What Makes a Better Nanobody Against a Haloferacales PadR Regulator

A tryptophan, set on a helix among glutamates and arginines, marks the binding site on this PadR-family DNA-binding transcriptional regulator from Haloferacales. The binder is a nanobody, with three binding loops called CDR1, CDR2 and CDR3. All structures and binding changes here come from computation, and none has been observed in an experiment.

Target sequence, possibly a single domain: MFELTGFQRDLLYVIAGSDQPSGQEIKERIGKDVGEVNHGRLYPNLDALVEEGLVEKGQQDRRTNYYKISEEGWQAIERRREWEDQYVSLGE

Starting nanobody: EVQLQASGGGLVQAGGSLRLSCAASRSIRRALRLGWYRQAPGKQRELVASIAIFGFTEYPDSVKGRFAISRDNAENTVYLQMNSLKPEDTAVYYCNTLYTRSRNFWGQGTQVTVSS

Here is the predicted structure of the unmutated complex.
Amino acid sequence: MFELTGFQRDLLYVIAGSDQPSGQEIKERIGKDVGEVNHGRLYPNLDALVEEGLVEKGQQDRRTNYYKISEEGWQAIERRREWEDQYVSLGE
Amino acid sequence: EVQLQASGGGLVQAGGSLRLSCAASRSIRRALRLGWYRQAPGKQRELVASIAIFGFTEYPDSVKGRFAISRDNAENTVYLQMNSLKPEDTAVYYCNTLYTRSRNFWGQGTQVTVSS
Repeated sequence: MFELTGFQRDLLYVIAGSDQPSGQEIKERIGKDVGEVNHGRLYPNLDALVEEGLVEKGQQDRRTNYYKISEEGWQAIERRREWEDQYVSLGE
Repeated sequence: EVQLQASGGGLVQAGGSLRLSCAASRSIRRALRLGWYRQAPGKQRELVASIAIFGFTEYPDSVKGRFAISRDNAENTVYLQMNSLKPEDTAVYYCNTLYTRSRNFWGQGTQVTVSS
């Protein structure tokens, strides 16, 4: 988790908060507050999450993949948020 | 630990409206997903509305166009506006905040009963 870019972390959060989103759904859900996210930025970063074992990739149909957070991905989120709470929660 | 207090349920005639509120004891800003679920007797709990960390909303076809989820981060409150209610909407409604898999908090629920 700490080795991920901020964008990769945001992608992981969107996937964790979604029900098996497609790449296009992820793009729509993240891009509103993160700025424009083109195909060339999105898919290499999704592939990085899959290669790290944090996200699983499946196929909805011949042209559409879906993404799902893995067990390792949930554990990574858990550790990151526990670490963040030591600093951010105390500041609220 | 986040405590959730759901309210606004009750008895309403078919075609009527209700607005549910869910007050959180802590900030809801960092939640990965905020949701409303319902469970009728003998049925599994089902999602009826969610709003994700970056604002995207989802609804199942059974309530799409009739229900609307919203959030007020300043008041740490999540709302569910329910319009055109049907007897099939009768259930206990639960609000939910998902921060991590182990930090997934539920309210006690509020009963909604829709009479024909």

Numbering runs sequentially along each chain, not by an antibody scheme. Replacements are always in the binder, and the partners they contact belong to the target. Each mutant is made from the incumbent, the best design so far, and compared with it.

1. Would Arg30 to Asp, Phe54 to Ile, Phe56 to Asp and Tyr99 to Glu together mature affinity? Result: No, they sharply erode predicted affinity. In the incumbent, Arg30 of CDR1 forms a salt bridge with Glu84, which aspartate would probably repel. In CDR2, Phe54 rests on the target's Asp10, Val14, Ile30 and Asp33, and Phe56 on its Arg29. The mutant has no reliable placement, so its contacts are unknown.

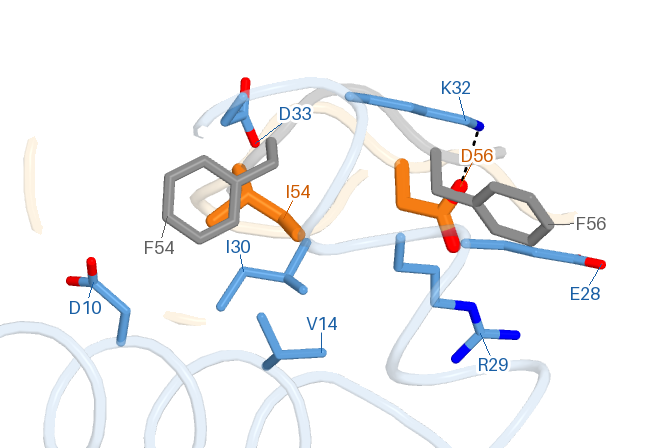
Phe54 to Ile and Phe56 to Asp near the target's Val14, Arg29 and Ile30, with old side chains gray, new ones orange and target residues blue. Each close-up shows one of several predicted models, with close polar atoms joined by dashes; the text goes by what most predictions agree on, which may be fewer bonds.

2. Does the mutant with Phe54 to Tyr, Arg101 to Trp and Ser102 to Asn retain, exceed or fall short of the incumbent's binding? Result: It is predicted to fall far short. Tyrosine brings a hydroxyl to a partly hydrophobic patch. In CDR3, tryptophan cannot reproduce the salt bridge from Arg101 to Glu71, and asparagine may upset Ser102's hydrogen bonding to Glu78. With the pose uncertain, these remain inferences.

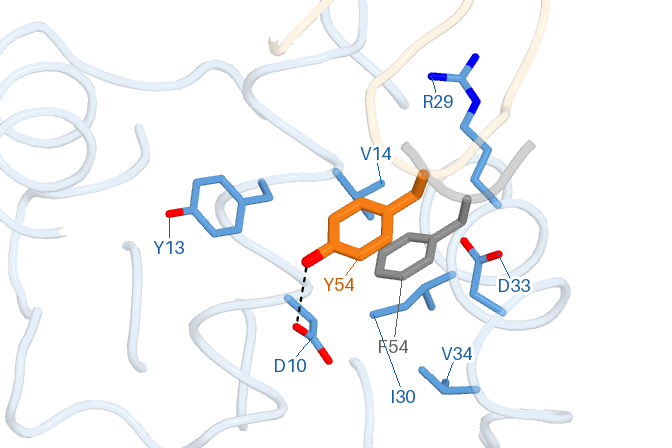
Phe54 to Tyr beside the target's Asp10, Val14 and Ile30.

3. Is the effect of Arg30 to Gln, Phe56 to Glu, Leu98 to Tyr and Arg101 to His enhancing, neutral or detrimental? Result: Strongly detrimental to predicted affinity. Glutamine and mostly neutral histidine are poor partners for the carboxylates of Glu84 and Glu71. Tyrosine may also be too bulky where Leu98 of CDR3 meets Trp74, but no dependable pose emerges to show it.

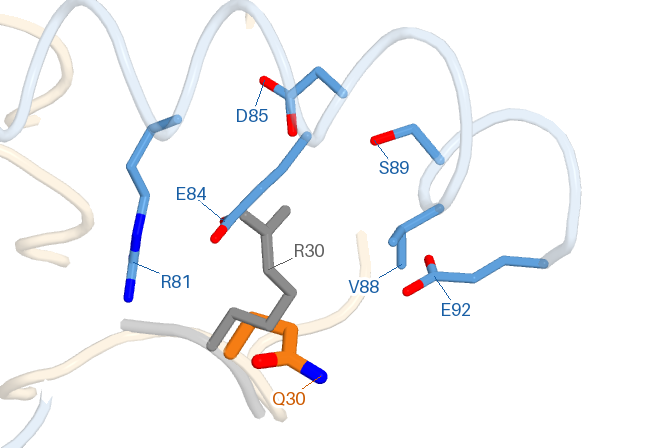
Arg30 to Gln, overlaid on the incumbent's pose, near the target's Arg81, Glu84 and Asp85.

4. Do Ile28 to Ser, Arg33 to Lys, Tyr99 to Leu and Arg101 to Pro favour binding or disfavour it? Result: They heavily disfavour it in the model, leaving the placement unresolved. Ile28 has no lasting contact, Arg33 lies against Gly17, and Tyr99 only grazes Ile77 and Arg81. Proline is a plausible culprit, since it constrains CDR3 while removing the side chain that reaches Glu71 and Trp74.

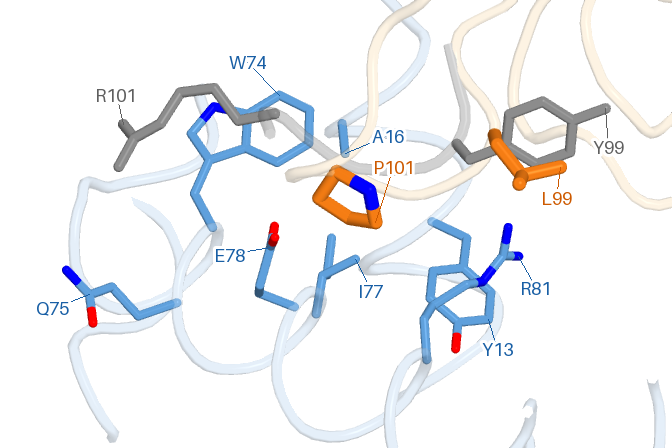
Arg101 to Pro and Tyr99 to Leu, overlaid on the incumbent's pose, near the target's Trp74, Ile77 and Arg81.

5. Is the mutant with Leu32 to Ile, Phe54 to Leu and Ser102 to Tyr an improvement or a regression? Result: A large predicted regression, with no trustworthy pose. Leu32 of CDR1 nestles against Tyr13, Trp74 and Arg81, where isoleucine's earlier branching may fit badly. Leucine lacks Phe54's flat face, and tyrosine is much larger than the serine that bonds to Glu78.

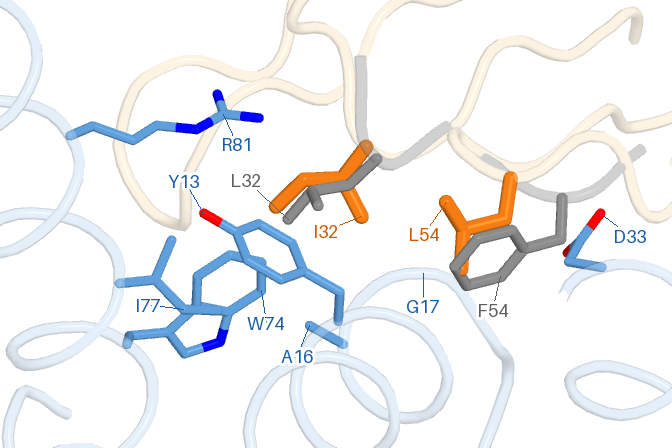
Leu32 to Ile and Phe54 to Leu near the target's Tyr13, Trp74 and Arg81.

6. Would Arg30 to Gln, Phe54 to Tyr, Glu58 to Thr and Leu98 to Trp count as affinity maturation? Result: No, predicted affinity drops steeply. Glu58 of CDR2 pairs with the target's Arg29, and short, neutral threonine cannot supply that charge. The bridge to Glu84 is also given up, while larger side chains could crowd Val14 and Trp74. The model finds no convincing arrangement.

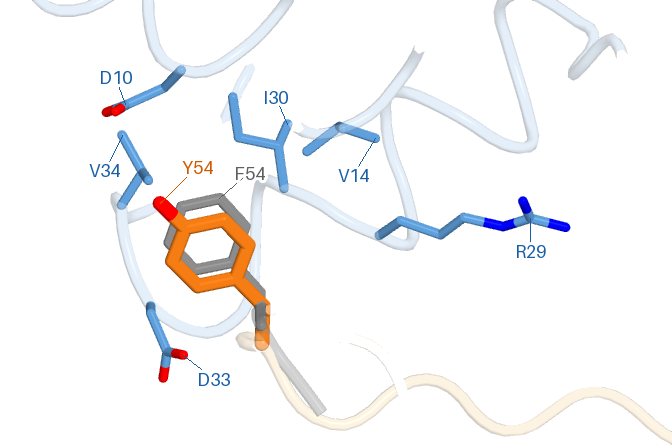
Phe54 to Tyr, overlaid on the incumbent's pose, near the target's Asp10, Val14 and Ile30.

7. With Arg30 to Phe, Ile53 to Leu, Glu58 to Asn and Thr100 to Gly, is binding retained, exceeded or reduced? Result: Greatly reduced, by prediction, and the docking is uncertain. Thr100 of CDR3 sits against Ile77, Glu78 and Arg81 and hydrogen-bonds to Glu78, and glycine has no side chain for either job. Positions 30 and 58 lose their charges too. Ile53 merely brushes Arg81, so its role is unclear.

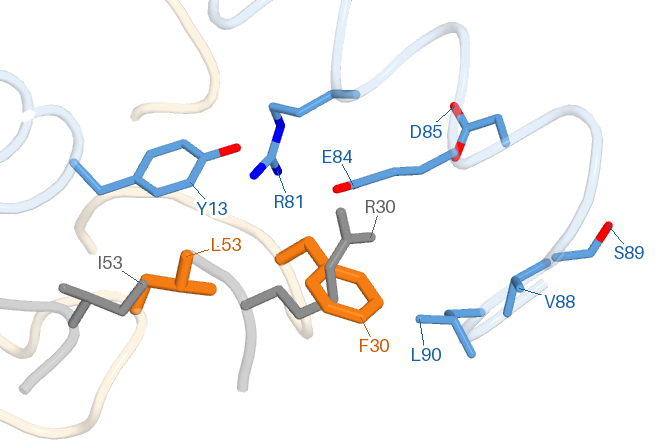
Arg30 to Phe and Ile53 to Leu near the target's Tyr13, Arg81 and Glu84.

8. How do Phe56 to Gln, Tyr99 to Gly and Arg103 to Asn classify: enhancing, neutral or detrimental? Result: Severely detrimental to modelled affinity. The mutant loses the ring lying on the target's Arg29 and the CDR3 charge that pairs with Asp85. Glycine may loosen that loop as well, though no firm pose is available to check.

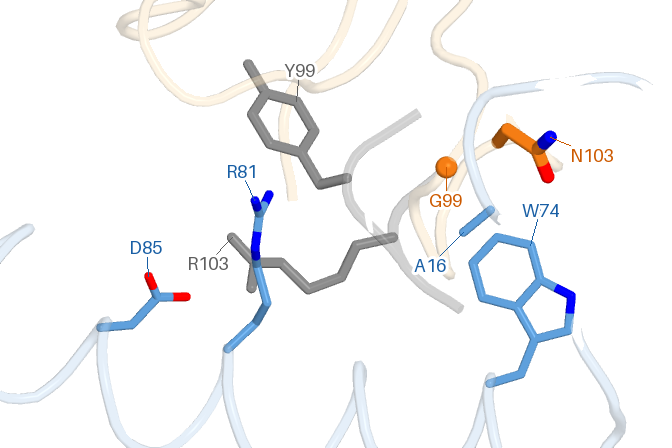
Tyr99 to Gly and Arg103 to Asn, overlaid on the incumbent's pose, near the target's Arg81 and Asp85.

9. Do Arg30 to Gly, Phe56 to Trp and Thr57 to Ile favour or disfavour binding? Result: They favour it in the prediction, and this mutant becomes the incumbent with all three replacements. Gly30 keeps the backbone hydrogen bond to Arg81, giving up the Glu84 salt bridge but also the positive charge close to Arg81. Trp56 spreads over the target's Glu28 as well as its Arg29, while position 57 makes no steady contact before or after. Elsewhere, the binder's Arg26 meets Glu92, Ile53 meets Tyr13, and the Tyr99 backbone bonds to Arg81. Relieved repulsion and broader packing may both help, but no replacement is tested alone.

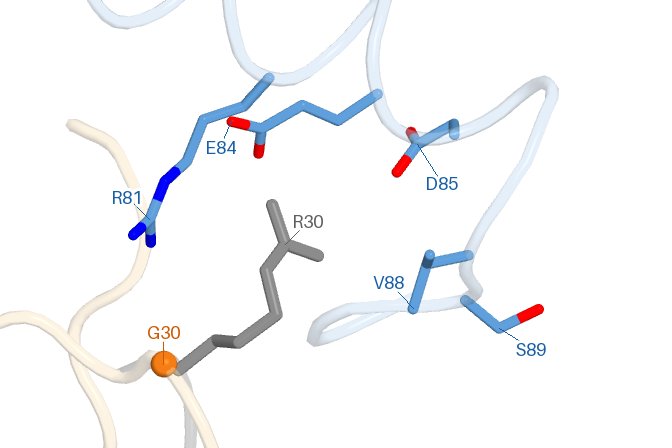
Arg30 to Gly beside the target's Arg81, Glu84 and Asp85.

10. Do Ser27 to Gly, Arg101 to Ser and Phe105 to Trp amount to an improvement or a regression? Result: A major regression in computed binding, without a credible pose. Ser27 only skims Gly91, and Phe105 has no stable partner. Suspicion therefore falls on Ser101, which is too short to cover Trp74 and has no charge for Glu71.

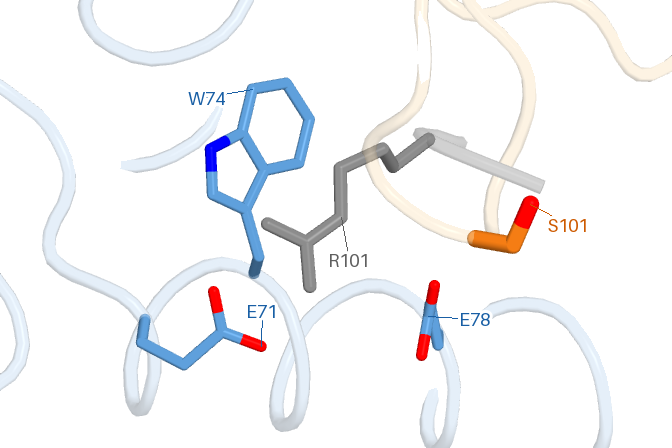
Arg101 to Ser near the target's Glu71, Trp74 and Glu78.

11. Would Gly30 to Tyr, Thr100 to Arg and Arg101 to Leu mature affinity? Result: No, they are expected to erode it badly. Arginine at 100 might seem to suit Glu78, but it puts a long, positive side chain where compact threonine adjoins Arg81. Leucine forfeits the Glu71 bridge, and tyrosine adds bulk where Gly30 bonds to Arg81. The new contacts cannot be determined.

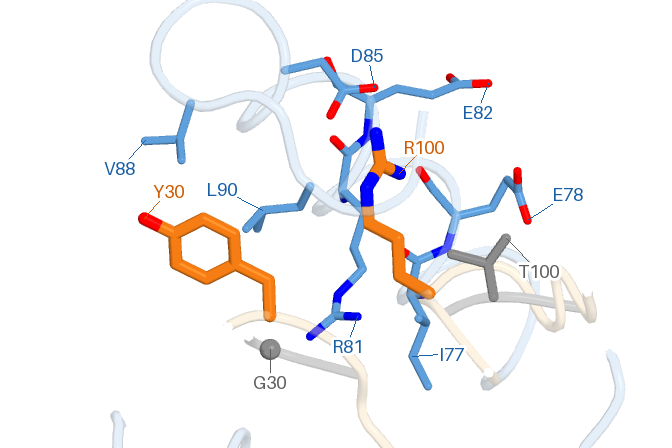
Thr100 to Arg and Gly30 to Tyr, overlaid on the incumbent's pose, near the target's Glu78, Arg81 and Asp85.

12. Does the mutant with Phe54 to Val, Tyr99 to Trp and Ser102 to Lys match, exceed or fall short of the incumbent? Result: Its predicted binding falls well short, and its placement is doubtful. Valine probably cannot span the target's Asp10, Val14 and Ile30. Lysine complements Glu78 in charge but may overshoot serine's close hydrogen bond, and tryptophan could shift the backbone that bonds to Arg81.

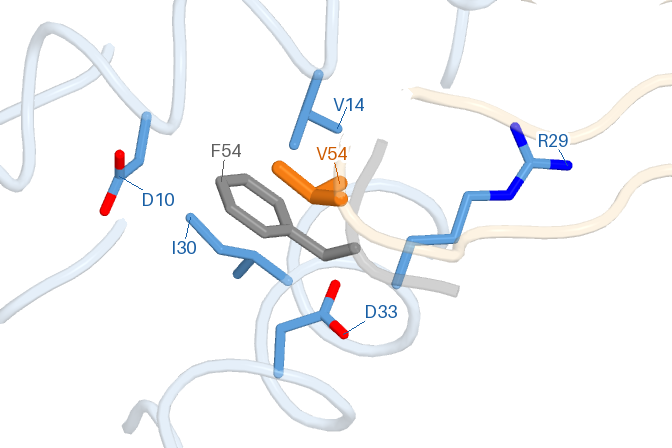
Phe54 to Val near the target's Asp10, Val14 and Ile30.

13. Are Arg29 to Lys, Gly30 to Leu, Phe54 to Thr and Arg101 to Asn enhancing, neutral or detrimental? Result: Highly detrimental to computed affinity. The binder's Arg29 hardly reaches Leu90, and leucine adds a greasy side chain beside Arg81. Likelier causes are the loss of Phe54's hydrophobic packing and of Arg101's hold on Glu71 and Trp74, although the pose is too uncertain to say.

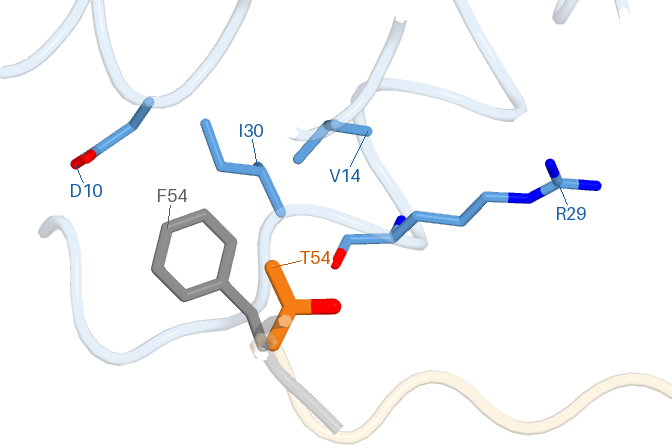
Phe54 to Thr, overlaid on the incumbent's pose, near the target's Asp10, Val14 and Ile30.

14. Is binding favoured or disfavoured by Gly30 to Val, Ile53 to Phe, Leu98 to Gly and Arg101 to Thr? Result: Strongly disfavoured in the model, which settles on no clear pose. Leu98 and Arg101 both lie on Trp74, so shortening them together would leave its ring less covered. Phenylalanine might crowd Tyr13, and valine could restrict the backbone that bonds to Arg81.

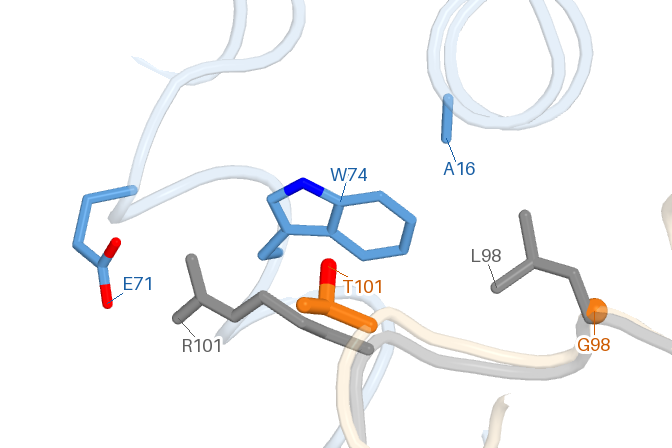
Arg101 to Thr and Leu98 to Gly, overlaid on the incumbent's pose, near the target's Glu71 and Trp74.

15. Does the mutant with Gly30 to Gln, Glu58 to Ile and Thr100 to Tyr improve or regress? Result: It regresses a long way in predicted binding. Isoleucine cannot form a salt bridge with the target's Arg29, and tyrosine may not fit threonine's place against Glu78 and Arg81. Glutamine could in principle keep Gly30's backbone bond, but no reliable pose shows whether it does.

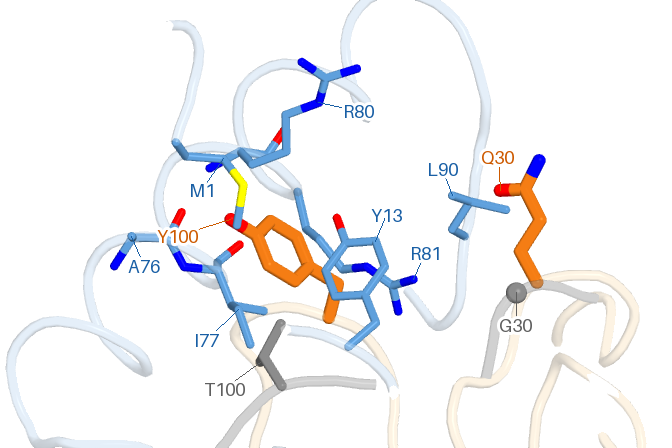
Thr100 to Tyr and Gly30 to Gln, overlaid on the incumbent's pose, near the target's Ile77, Arg80 and Arg81.

16. Would Leu34 to Met, Trp56 to Tyr, Ile57 to Thr and Thr100 to Ser be affinity-maturing? Result: No, modelled affinity falls sharply and the placement becomes unreliable. Leu34 and Ile57 have no regular target contact, tyrosine keeps a ring for the target's Glu28 and Arg29, and serine keeps a hydroxyl for Glu78. Threonine's methyl group may matter, but the contacts do not explain so large a loss.

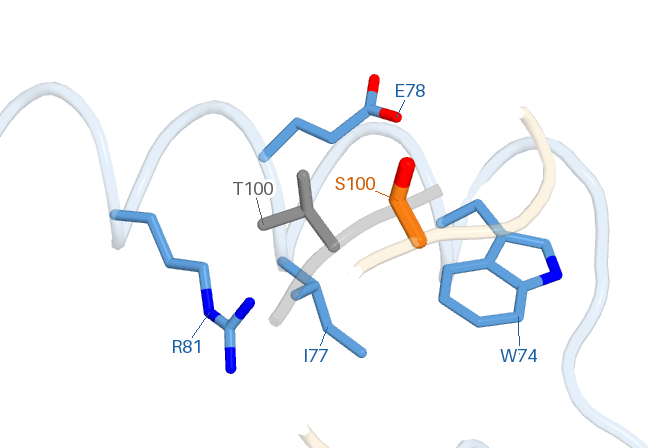
Thr100 to Ser near the target's Ile77, Glu78 and Arg81.

17. Do Ser27 to Gly, Arg33 to Tyr, Trp56 to Phe and Glu58 to Asp retain, exceed or fall short of the incumbent's binding? Result: They fall far short in the prediction, with no secure pose. Tyrosine may not reproduce Arg33's hydrogen bond to the Gly17 backbone, and aspartate may be too short to reach the target's Arg29. Phenylalanine already serves at 56 in the starting design, making it a weaker suspect.

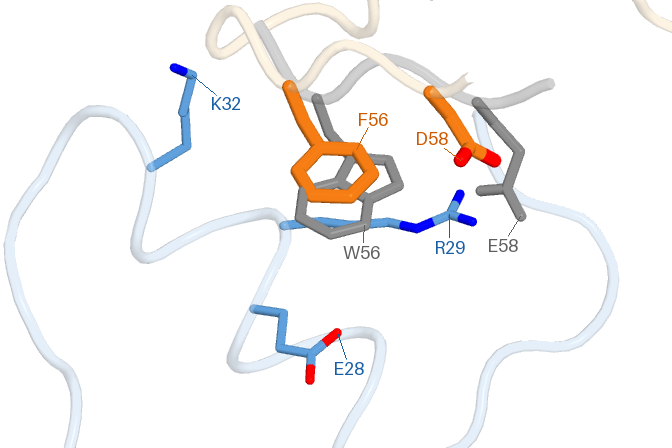
Trp56 to Phe and Glu58 to Asp near the target's Glu28, Arg29 and Lys32.

18. Is the effect of Gly30 to Arg, Arg33 to Lys, Ala52 to Leu and Trp56 to Phe enhancing, neutral or detrimental? Result: Greatly enhancing for predicted affinity, and all four are carried into a new incumbent. Arg30 keeps the backbone bond to Arg81 and forms salt bridges with Glu84 and Asp85. In CDR2, Leu52 reaches the target's Gly17 and Arg29, where alanine had no steady contact, and Phe56 still covers its Glu28 and Arg29. Lys33 gives up the hydrogen bond to Gly17 and only grazes it, while Leu32 gains Ile77. Better filling and charge pairing probably contribute, though their shares cannot be separated.

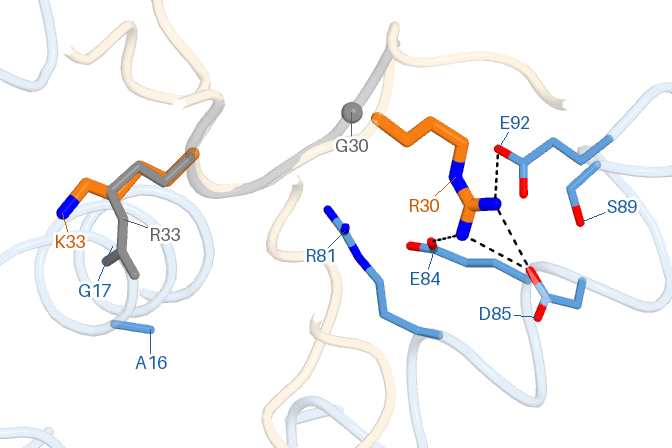
Gly30 to Arg and Arg33 to Lys near the target's Gly17, Arg81, Glu84 and Asp85.

Mutant 18 is the best design overall, predicted to bind far better than the start, with moderate confidence in its interface. Because positions 30 and 56 return to their original residues, its net replacements are Arg33 to Lys, Ala52 to Leu and Thr57 to Ile.

Final nanobody: EVQLQASGGGLVQAGGSLRLSCAASRSIRRALKLGWYRQAPGKQRELVASILIFGFIEYPDSVKGRFAISRDNAENTVYLQMNSLKPEDTAVYYCNTLYTRSRNFWGQGTQVTVSS

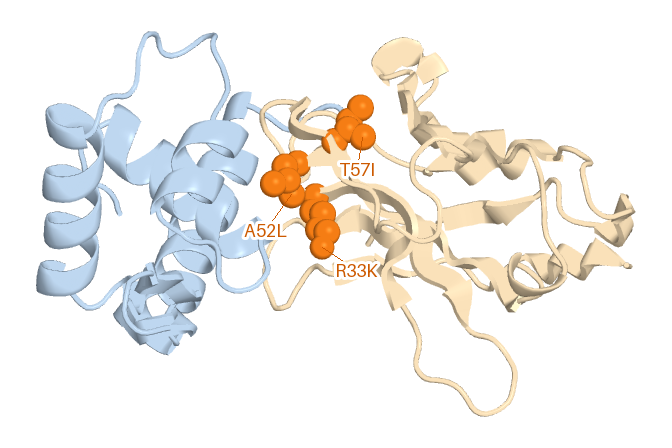
The final complex, with the target pale blue, the binder pale orange and side chains that differ from the start as orange spheres.

What does this target want from a binder? The predictions favour hydrophobic packing bordered by complementary charges. Leu32 and Leu98 cover the target's Trp74, Ile53 meets its Tyr13, and Leu52 fills space by its Gly17 and Arg29. Phe54 lies on the target's Asp10, Val14 and Ile30, and every mutant replacing it fares far worse. Position 56 suits phenylalanine or tryptophan against the target's Glu28 and Arg29, with Glu58 supplying the countercharge to that arginine.

Along the target's acidic helix, the predictions favour Arg101 for Glu71, Arg103 for Asp85, and the small hydroxyl side chains of Thr100 and Ser102 for Glu78. Position 30 bonds to Arg81 through its backbone, so glycine can serve, but the best design uses arginine to engage Glu84 and Asp85 as well.

Since every mutant combines replacements, the warnings are tentative. The predictions argue against replacing Phe54, Glu58 or Arg101, resizing the side chains at 98, 100 and 102, or putting an acidic or bulky hydrophobic residue at 30.